Changing a minibinder against a ParA family protein

The target is a ParA family protein from Pseudomonadota.

Target sequence: MKVITALARKGGCGKTSLIRALTSAALSNESKCLVLDADPQLSLVRWANRLEIKRDNLTVLPISAVEELDGILDAAHDERMADTVFIDTKGEAGPWADYVVEQSDHIVCPMVPTETDLDITADTFNYYCEARKRTEDPDGLPSFSVVLTRMPSRPRKSQVLAARQAYERFPILDEMFLERSQHWDVDREGLLHELAERRETSHNPLMRPHARLYRDALQEARTILEQLEAAK

Starting minibinder sequence: MSRDDDDDDFDDFAELFEELGKVPSRGLKKLMKLLLNYIADRDDDDDDDDDDDDDREDLREELEDAFEDYEEKIEKKRR

A model of the two together, with the target as the first chain:
Amino acid sequence: MKVITALARKGGCGKTSLIRALTSAALSNESKCLVLDADPQLSLVRWANRLEIKRDNLTVLPISAVEELDGILDAAHDERMADTVFIDTKGEAGPWADYVVEQSDHIVCPMVPTETDLDITADTFNYYCEARKRTEDPDGLPSFSVVLTRMPSRPRKSQVLAARQAYERFPILDEMFLERSQHWDVDREGLLHELAERRETSHNPLMRPHARLYRDALQEARTILEQLEAAK
Amino acid sequence: MSRDDDDDDFDDFAELFEELGKVPSRGLKKLMKLLLNYIADRDDDDDDDDDDDDDREDLREELEDAFEDYEEKIEKKRR
Repeated sequence: MKVITALARKGGCGKTSLIRALTSAALSNESKCLVLDADPQLSLVRWANRLEIKRDNLTVLPISAVEELDGILDAAHDERMADTVFIDTKGEAGPWADYVVEQSDHIVCPMVPTETDLDITADTFNYYCEARKRTEDPDGLPSFSVVLTRMPSRPRKSQVLAARQAYERFPILDEMFLERSQHWDVDREGLLHELAERRETSHNPLMRPHARLYRDALQEARTILEQLEAAK
Repeated sequence: MSRDDDDDDFDDFAELFEELGKVPSRGLKKLMKLLLNYIADRDDDDDDDDDDDDDREDLREELEDAFEDYEEKIEKKRR
């Protein structure tokens, strides 16, 4: 069982969309998934409920307390209910964040390519580095990886320069999470890998370019998940 | 006619390739590929004398060559 935590101090960084895409990547790899929504907005729980997402291999639950998280993780491990656990939480420093980090195998920190998000990402990375200094077992802490999110296919000069700085300053994944309209469809319609399959099996030949776009979005998420899981 | 201007998209992309090329990284390679594909697929409606098809194709070829050189640097850095 692998625990992957999305950690961000700011809204609008693509965290919810990233978790949805990584969940589909894991499900498409035949992983059983548990998604724990600890963000006060509960965007993942609200999304799953609104779309009535019920699958034998996917569970989406809200959490708000350490003992609740501890109980859920123990049960999932003992009953083999999940191969991958995604935790969505705010990156605000404190006992909750410290506990979630301690329970994680991998931290993913989404960053949009702007100067403001460089500063915010640095704060999150500094928090992780300070947690690493405080522990008696630094090798027991998760990997920390930045991923560029909401990168457009036609980036502005300022976005390119912000990305360059991120690659210089942070432990950052090679793959990016591009801004794609398919993630808007995920928000409205359901799971990325199922939307991709639906387009692939359409007998309308005009849907073939659309199928490719969904396949590319899913493959991007699978590549990010692979790189994240390989991070040290 | 072909005078450089800070508003010229192709000059901005050449500068970006140079800046990115200073940092050998597989992640930045993907970003350079995005920029190259953008340039290759552009039909720039902001045309004047800079929108000469020959000049755009020459710049495109130069950037493709620079990208190939950068790819070689990335391969050598790994091994």

All structures and binding effects described here are computed estimates, and none has been tested by experiment.

What does V23I+L31T+R42L do to the starting binder? It is expected to hurt, so the start remains the working design, the best so far. Originally, loop residue V23 rests against target E168, L31 in helix 2 meets target V160 and M176, and R42 has no lasting partner. The model cannot place the variant reliably. Threonine may be too small and polar for that hydrophobic patch, though any of the changes could contribute.

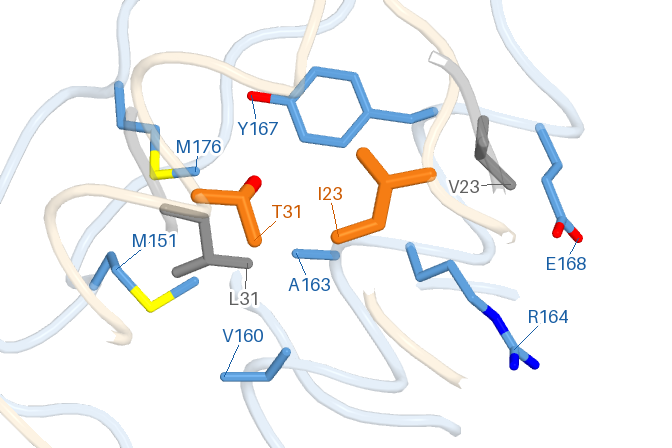
L31T and V23I near target V160, E168 and M176, with old side chains in gray, new ones in orange and target residues in blue. Dashes in these pictures mark polar contacts in a single prediction; the description keeps to bonds found in a majority of the models.

What about L31I alone? The binder becomes much more likely to bind, by the model, and this is the new working design. Isoleucine touches the same target residues as leucine, V160 and M176, so the contacts do not explain the gain. It is the same size and similarly hydrophobic but branches closer to the backbone, a shape that may fit this patch better.

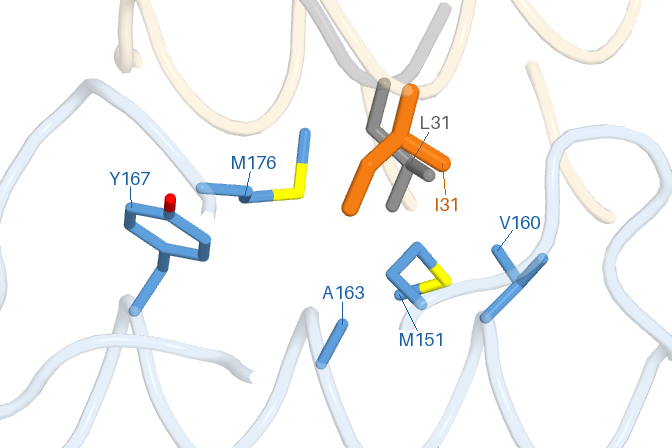
L31I near target M151, V160 and M176.

How does S25R+K30L fare? It is expected to hurt badly and is set aside. In the working design, loop residue S25 only grazes target Y167 and D174, while K30 in helix 2 lies against target E175 and M176 and forms a salt bridge with E175. The variant has no dependable bound structure. Leucine cannot supply the charge pairing, which is one plausible cause, and the bulkier arginine at 25 is another.

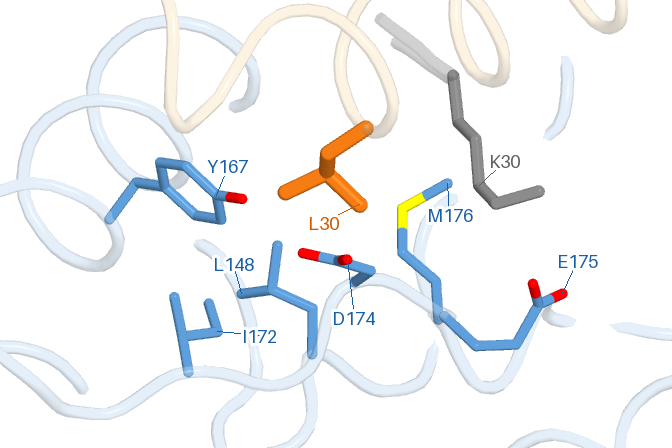
K30L near target D174, E175 and M176.

What happens with R3E+K30Y? Binding becomes far less likely, by the model, and neither change is kept. R3, in the binder's opening loop, has no regular contact, whereas K30 pairs with target E175. The variant's placement is uncertain. Both uncharged replacements at 30 have now fared poorly, suggesting that the positive charge matters, although each came with another change.

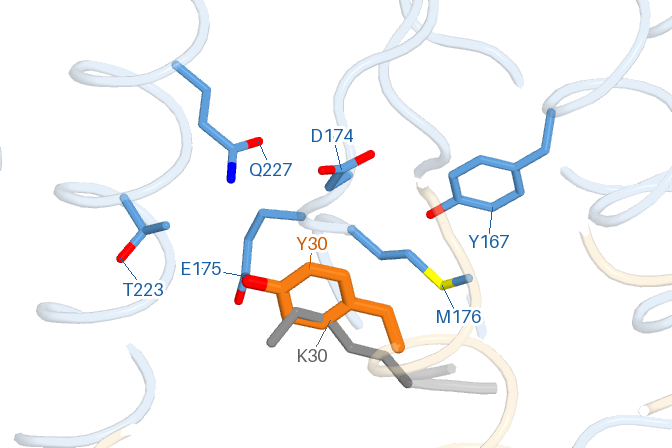
K30Y near target Y167, E175 and M176.

And R3F+L20A+L35F? The model expects a large loss, so the working design stays. Unlike R3, both leucines sit in the interface: L20 in helix 1 lies against target V160 and R164, and L35 in helix 2 against target P155 and V160. No trustworthy complex emerges for the variant. Alanine could leave a gap on one side of V160 and phenylalanine could crowd the other, but their effects cannot be separated.

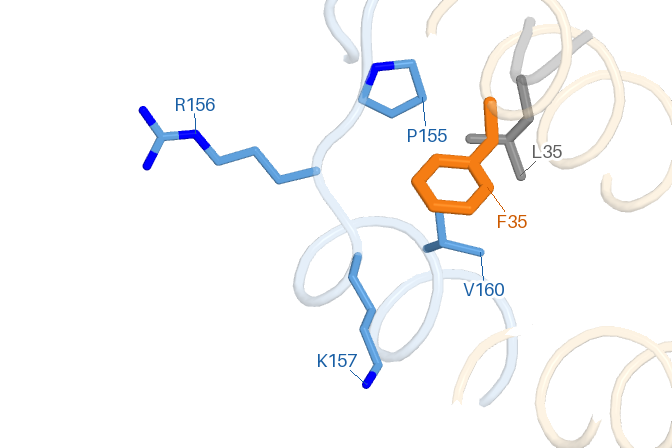
L35F near target P155, K157 and V160.

What does L20Y do by itself? It is expected to hurt greatly and is dropped. The leucine's contacts with target V160 and R164 give way to an arrangement the model is unsure of. Here the loss belongs to a single change. Tyrosine is larger and carries a polar hydroxyl group, so together with the alanine result, this suggests a site suited to a medium-sized hydrophobic side chain.

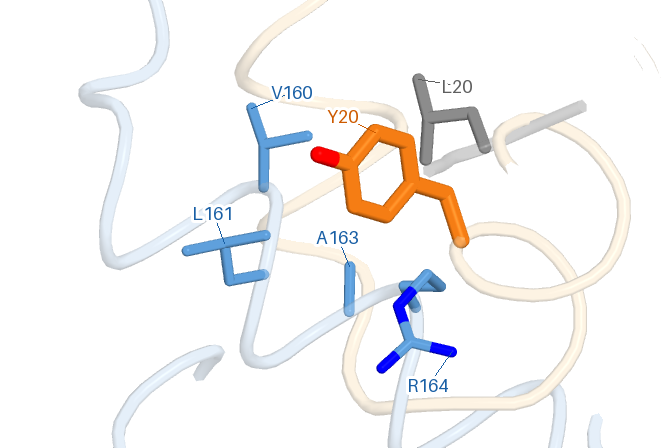
L20Y near target V160, L161 and R164, with the variant laid onto the earlier design's pose.

How does G27Y+Y38E+D41Y, all in helix 2, compare? This variant is much less likely to bind, by the model, and is not kept. Beforehand, G27 brushes target Y167, D174 and M176, Y38 leans on target R154, and D41 forms a salt bridge with that arginine. The variant cannot be positioned with confidence. A ring may not fit where glycine approaches the target, and although E38 could in principle pair with R154, the existing ring and acid are both removed.

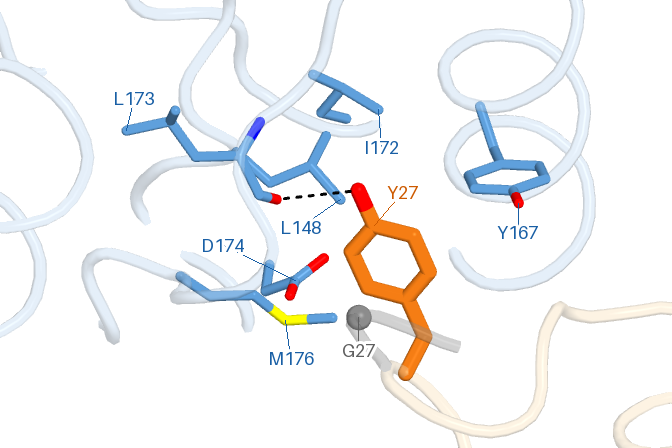
G27Y near target Y167, D174 and M176.

What follows from E19N+L20W+L34F? The changes are expected to hurt severely, leaving the working design as it is. In helix 1, E19 forms a salt bridge with target R164 and L20 meets target V160 and R164, while L34 in helix 2 touches target S153. The model finds no convincing placement for the variant. Tryptophan may overfill position 20, as tyrosine seems to, but the lost charge at 19 and the ring at 34 could also matter.

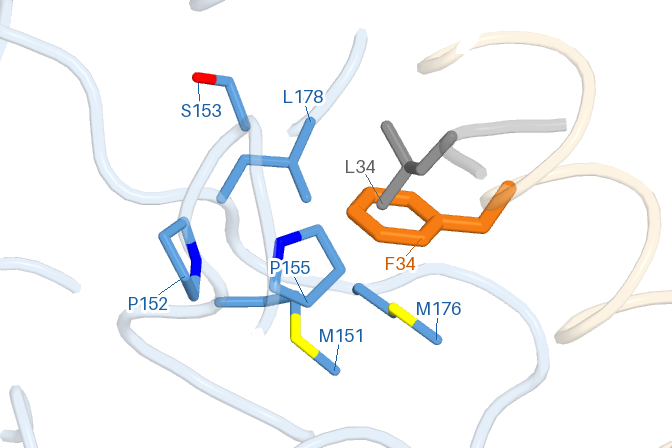
L34F near target M151, S153 and P155.

What does I31L+R56Y bring? By the model, binding is far less likely, and I31 stays. The isoleucine contacts target V160 and M176, R56 in helix 3 has no consistent partner, and the variant's binding geometry is unresolved. Returning to leucine undoes the earlier gain, which fits a preference for isoleucine's shape, though R56Y may add an effect of its own.

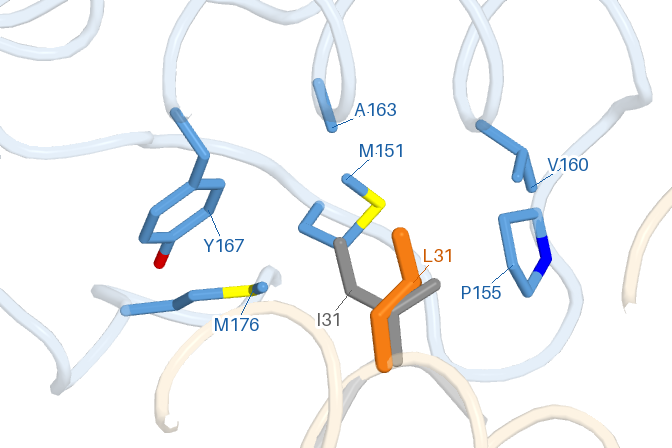
I31L near target M151, V160 and M176.

What comes of D8L+V23L+R26Y? The combination is expected to help and becomes the working design. D8, in the opening loop, had no stable contact, but L8 lies against target K157. L23 keeps valine's contacts with target R164 and E168 and also reaches Y167. At the start of helix 2, Y26 touches target D174 as arginine did. Elsewhere, binder D6 gains a salt bridge with target R156, while I31 loses contact with target V160 and D41 loses its bridge to target R154.

The leucines may help by covering the tyrosine ring and the nonpolar stretch of the lysine side chain, since even charged residues offer some hydrophobic surface. No single change can be given the credit.

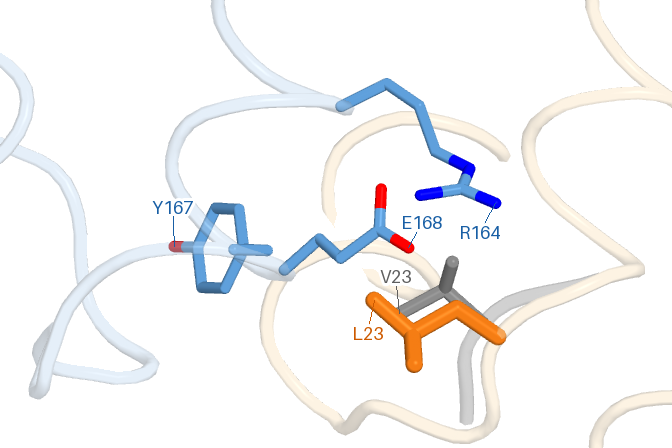
V23L near target R164, Y167 and E168.

Where does D6G+L34M leave the binder? It is about as likely to bind as before, by the model, and the changes are not adopted. Glycine gives up the contact and salt bridge that D6 makes with target R156. M34 still touches target S153 but loses the leucine's contact with P155, while binder I31 gains target M151. Either the lost contacts matter little, or the gain offsets them.

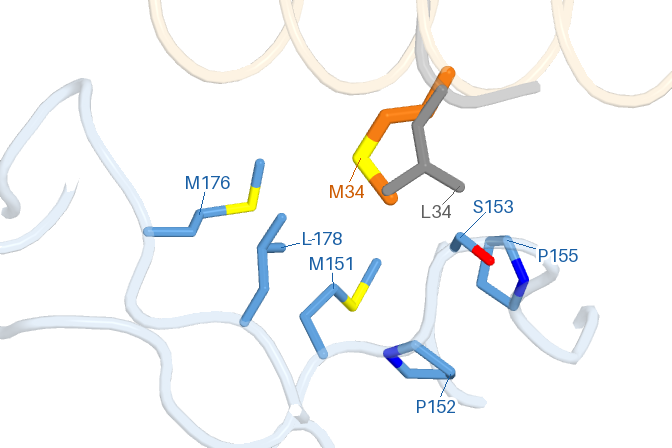
L34M near target M151, S153 and P155.

What is the effect of D4R+D43I? It is expected to help, and both changes are carried forward. Neither position 4 in the opening loop nor position 43 in helix 2 holds a steady contact, before or after. Binder E19 regains its salt bridge with target R164, but the contacts offer no direct explanation. Replacing these aspartates might ease repulsion within a very acidic binder or steady helix 2.

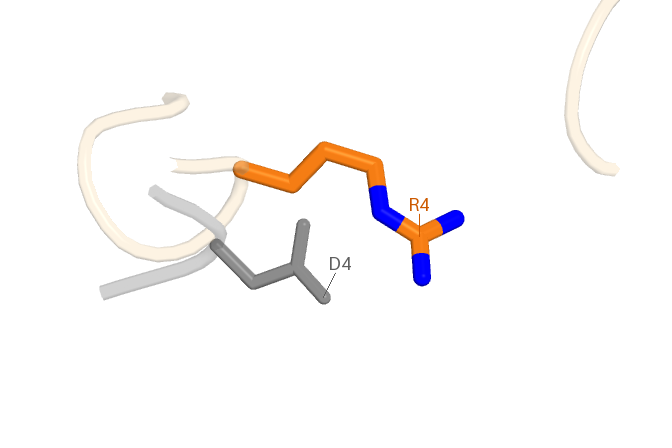
D4R, with no target residue close enough to be drawn.

How does L16K+L28D turn out? The model makes it far less likely to bind, and it is discarded. L16 in helix 1 normally nestles against target K157, V160 and L161, and L28 in helix 2 against target R164 and Y167. The variant has no reliable placement. Both changes put a charge where a hydrophobic side chain sat, and burying a charge is costly. Lysine at 16 might also repel target K157.

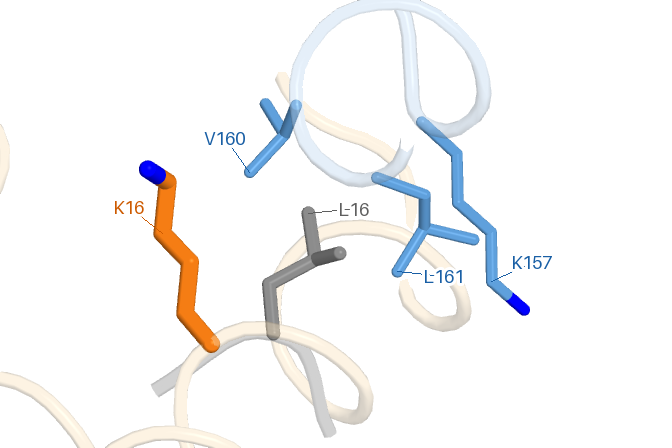
L16K near target K157, V160 and L161, with the variant laid onto the earlier design's pose.

What about K73R in helix 3? It is expected to make little difference and is not retained. The change preserves the positive charge, and neither side chain engages the target. The salt bridge between binder E19 and target R164 disappears without an evident cost, suggesting that it is not decisive.

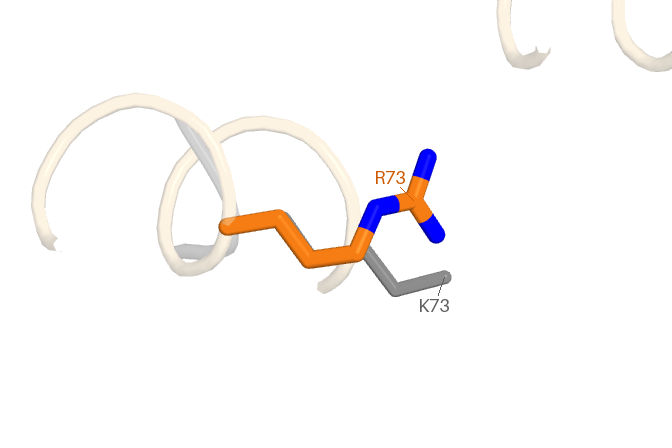
K73R, with no target residue close enough to be drawn.

What does D54E+Y70F, also in helix 3, do? The predicted chance of binding is essentially unchanged, so the working design stands. An acid remains an acid and a ring remains a ring, at positions without persistent target contacts. Binder E19 again loses its bridge to target R164, which makes that bridge a doubtful explanation for the gain from D4R+D43I.

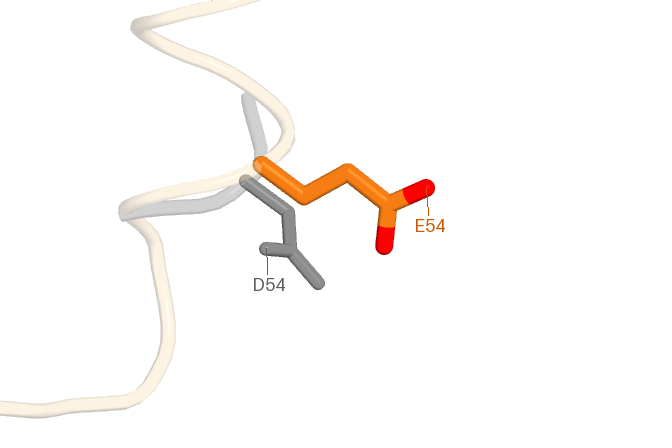
D54E, with no target residue close enough to be drawn.

And D52L, in the loop before helix 3? It is expected neither to help nor to hurt, and is left out. Neither aspartate nor leucine makes a lasting target contact here. Removing a negative charge evidently does not bring a predicted gain at every position.

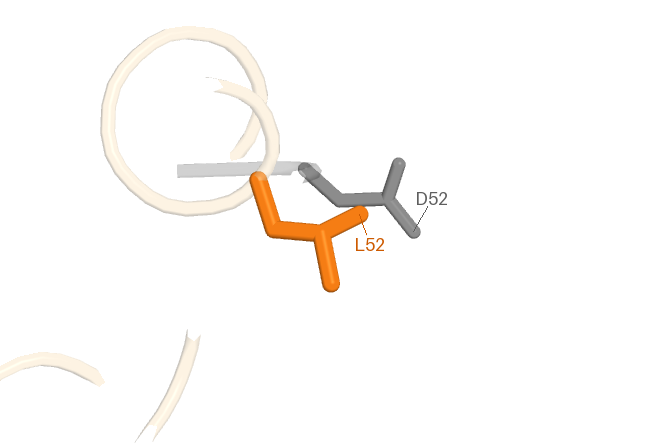
D52L, with no target residue close enough to be drawn.

The best design overall carries D4R+D8L+V23L+R26Y+L31I+D43I. By the model, it is much more likely to bind than the start, and its interface is predicted with confidence.

Final sequence: MSRRDDDLDFDDFAELFEELGKLPSYGLKKIMKLLLNYIADRIDDDDDDDDDDDDREDLREELEDAFEDYEEKIEKKRR

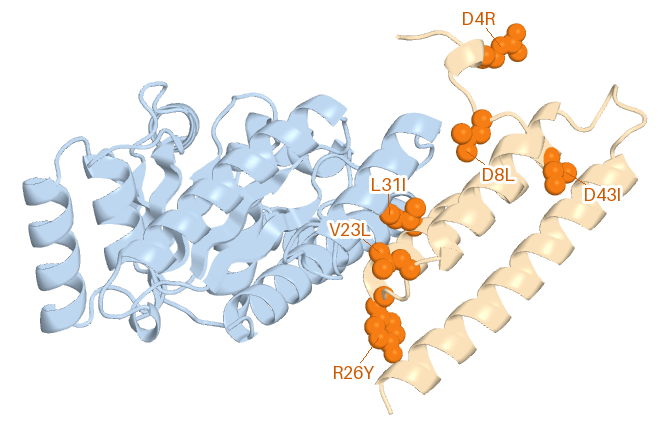
The whole final complex, with the target in pale blue, the binder in pale orange and side chains that differ from the start as orange spheres.

For this target, the predictions favor medium-sized hydrophobic side chains along the helix running from target K157 to E168 and the loops beside it. Binder L16, L20 and L35 surround target V160, L23 and L28 cover target R164 and Y167, and I31 meets target M151 and M176. The clearest evidence, from single changes, supports isoleucine over leucine at 31 and leucine over tyrosine at 20. L8 against target R156 and K157, L23, and Y26 against target D174 are supported only as a group, as are R4 and I43 away from the interface.

Around this core, the modeled interface pairs opposite charges: binder D12 and E15 with target K157, D41 and D45 with target R154, and K30 with target E175. Binder Y38 adds a ring against target R154 and P155, while the salt bridges from D6 and E19 appear more dispensable. The predictions argue against a bulky ring at 20 and, less firmly because changes were combined, against shrinking 20, placing rings at 27 or 35, putting charged or polar residues at 16, 28 or 31, and removing the positive charge at 30.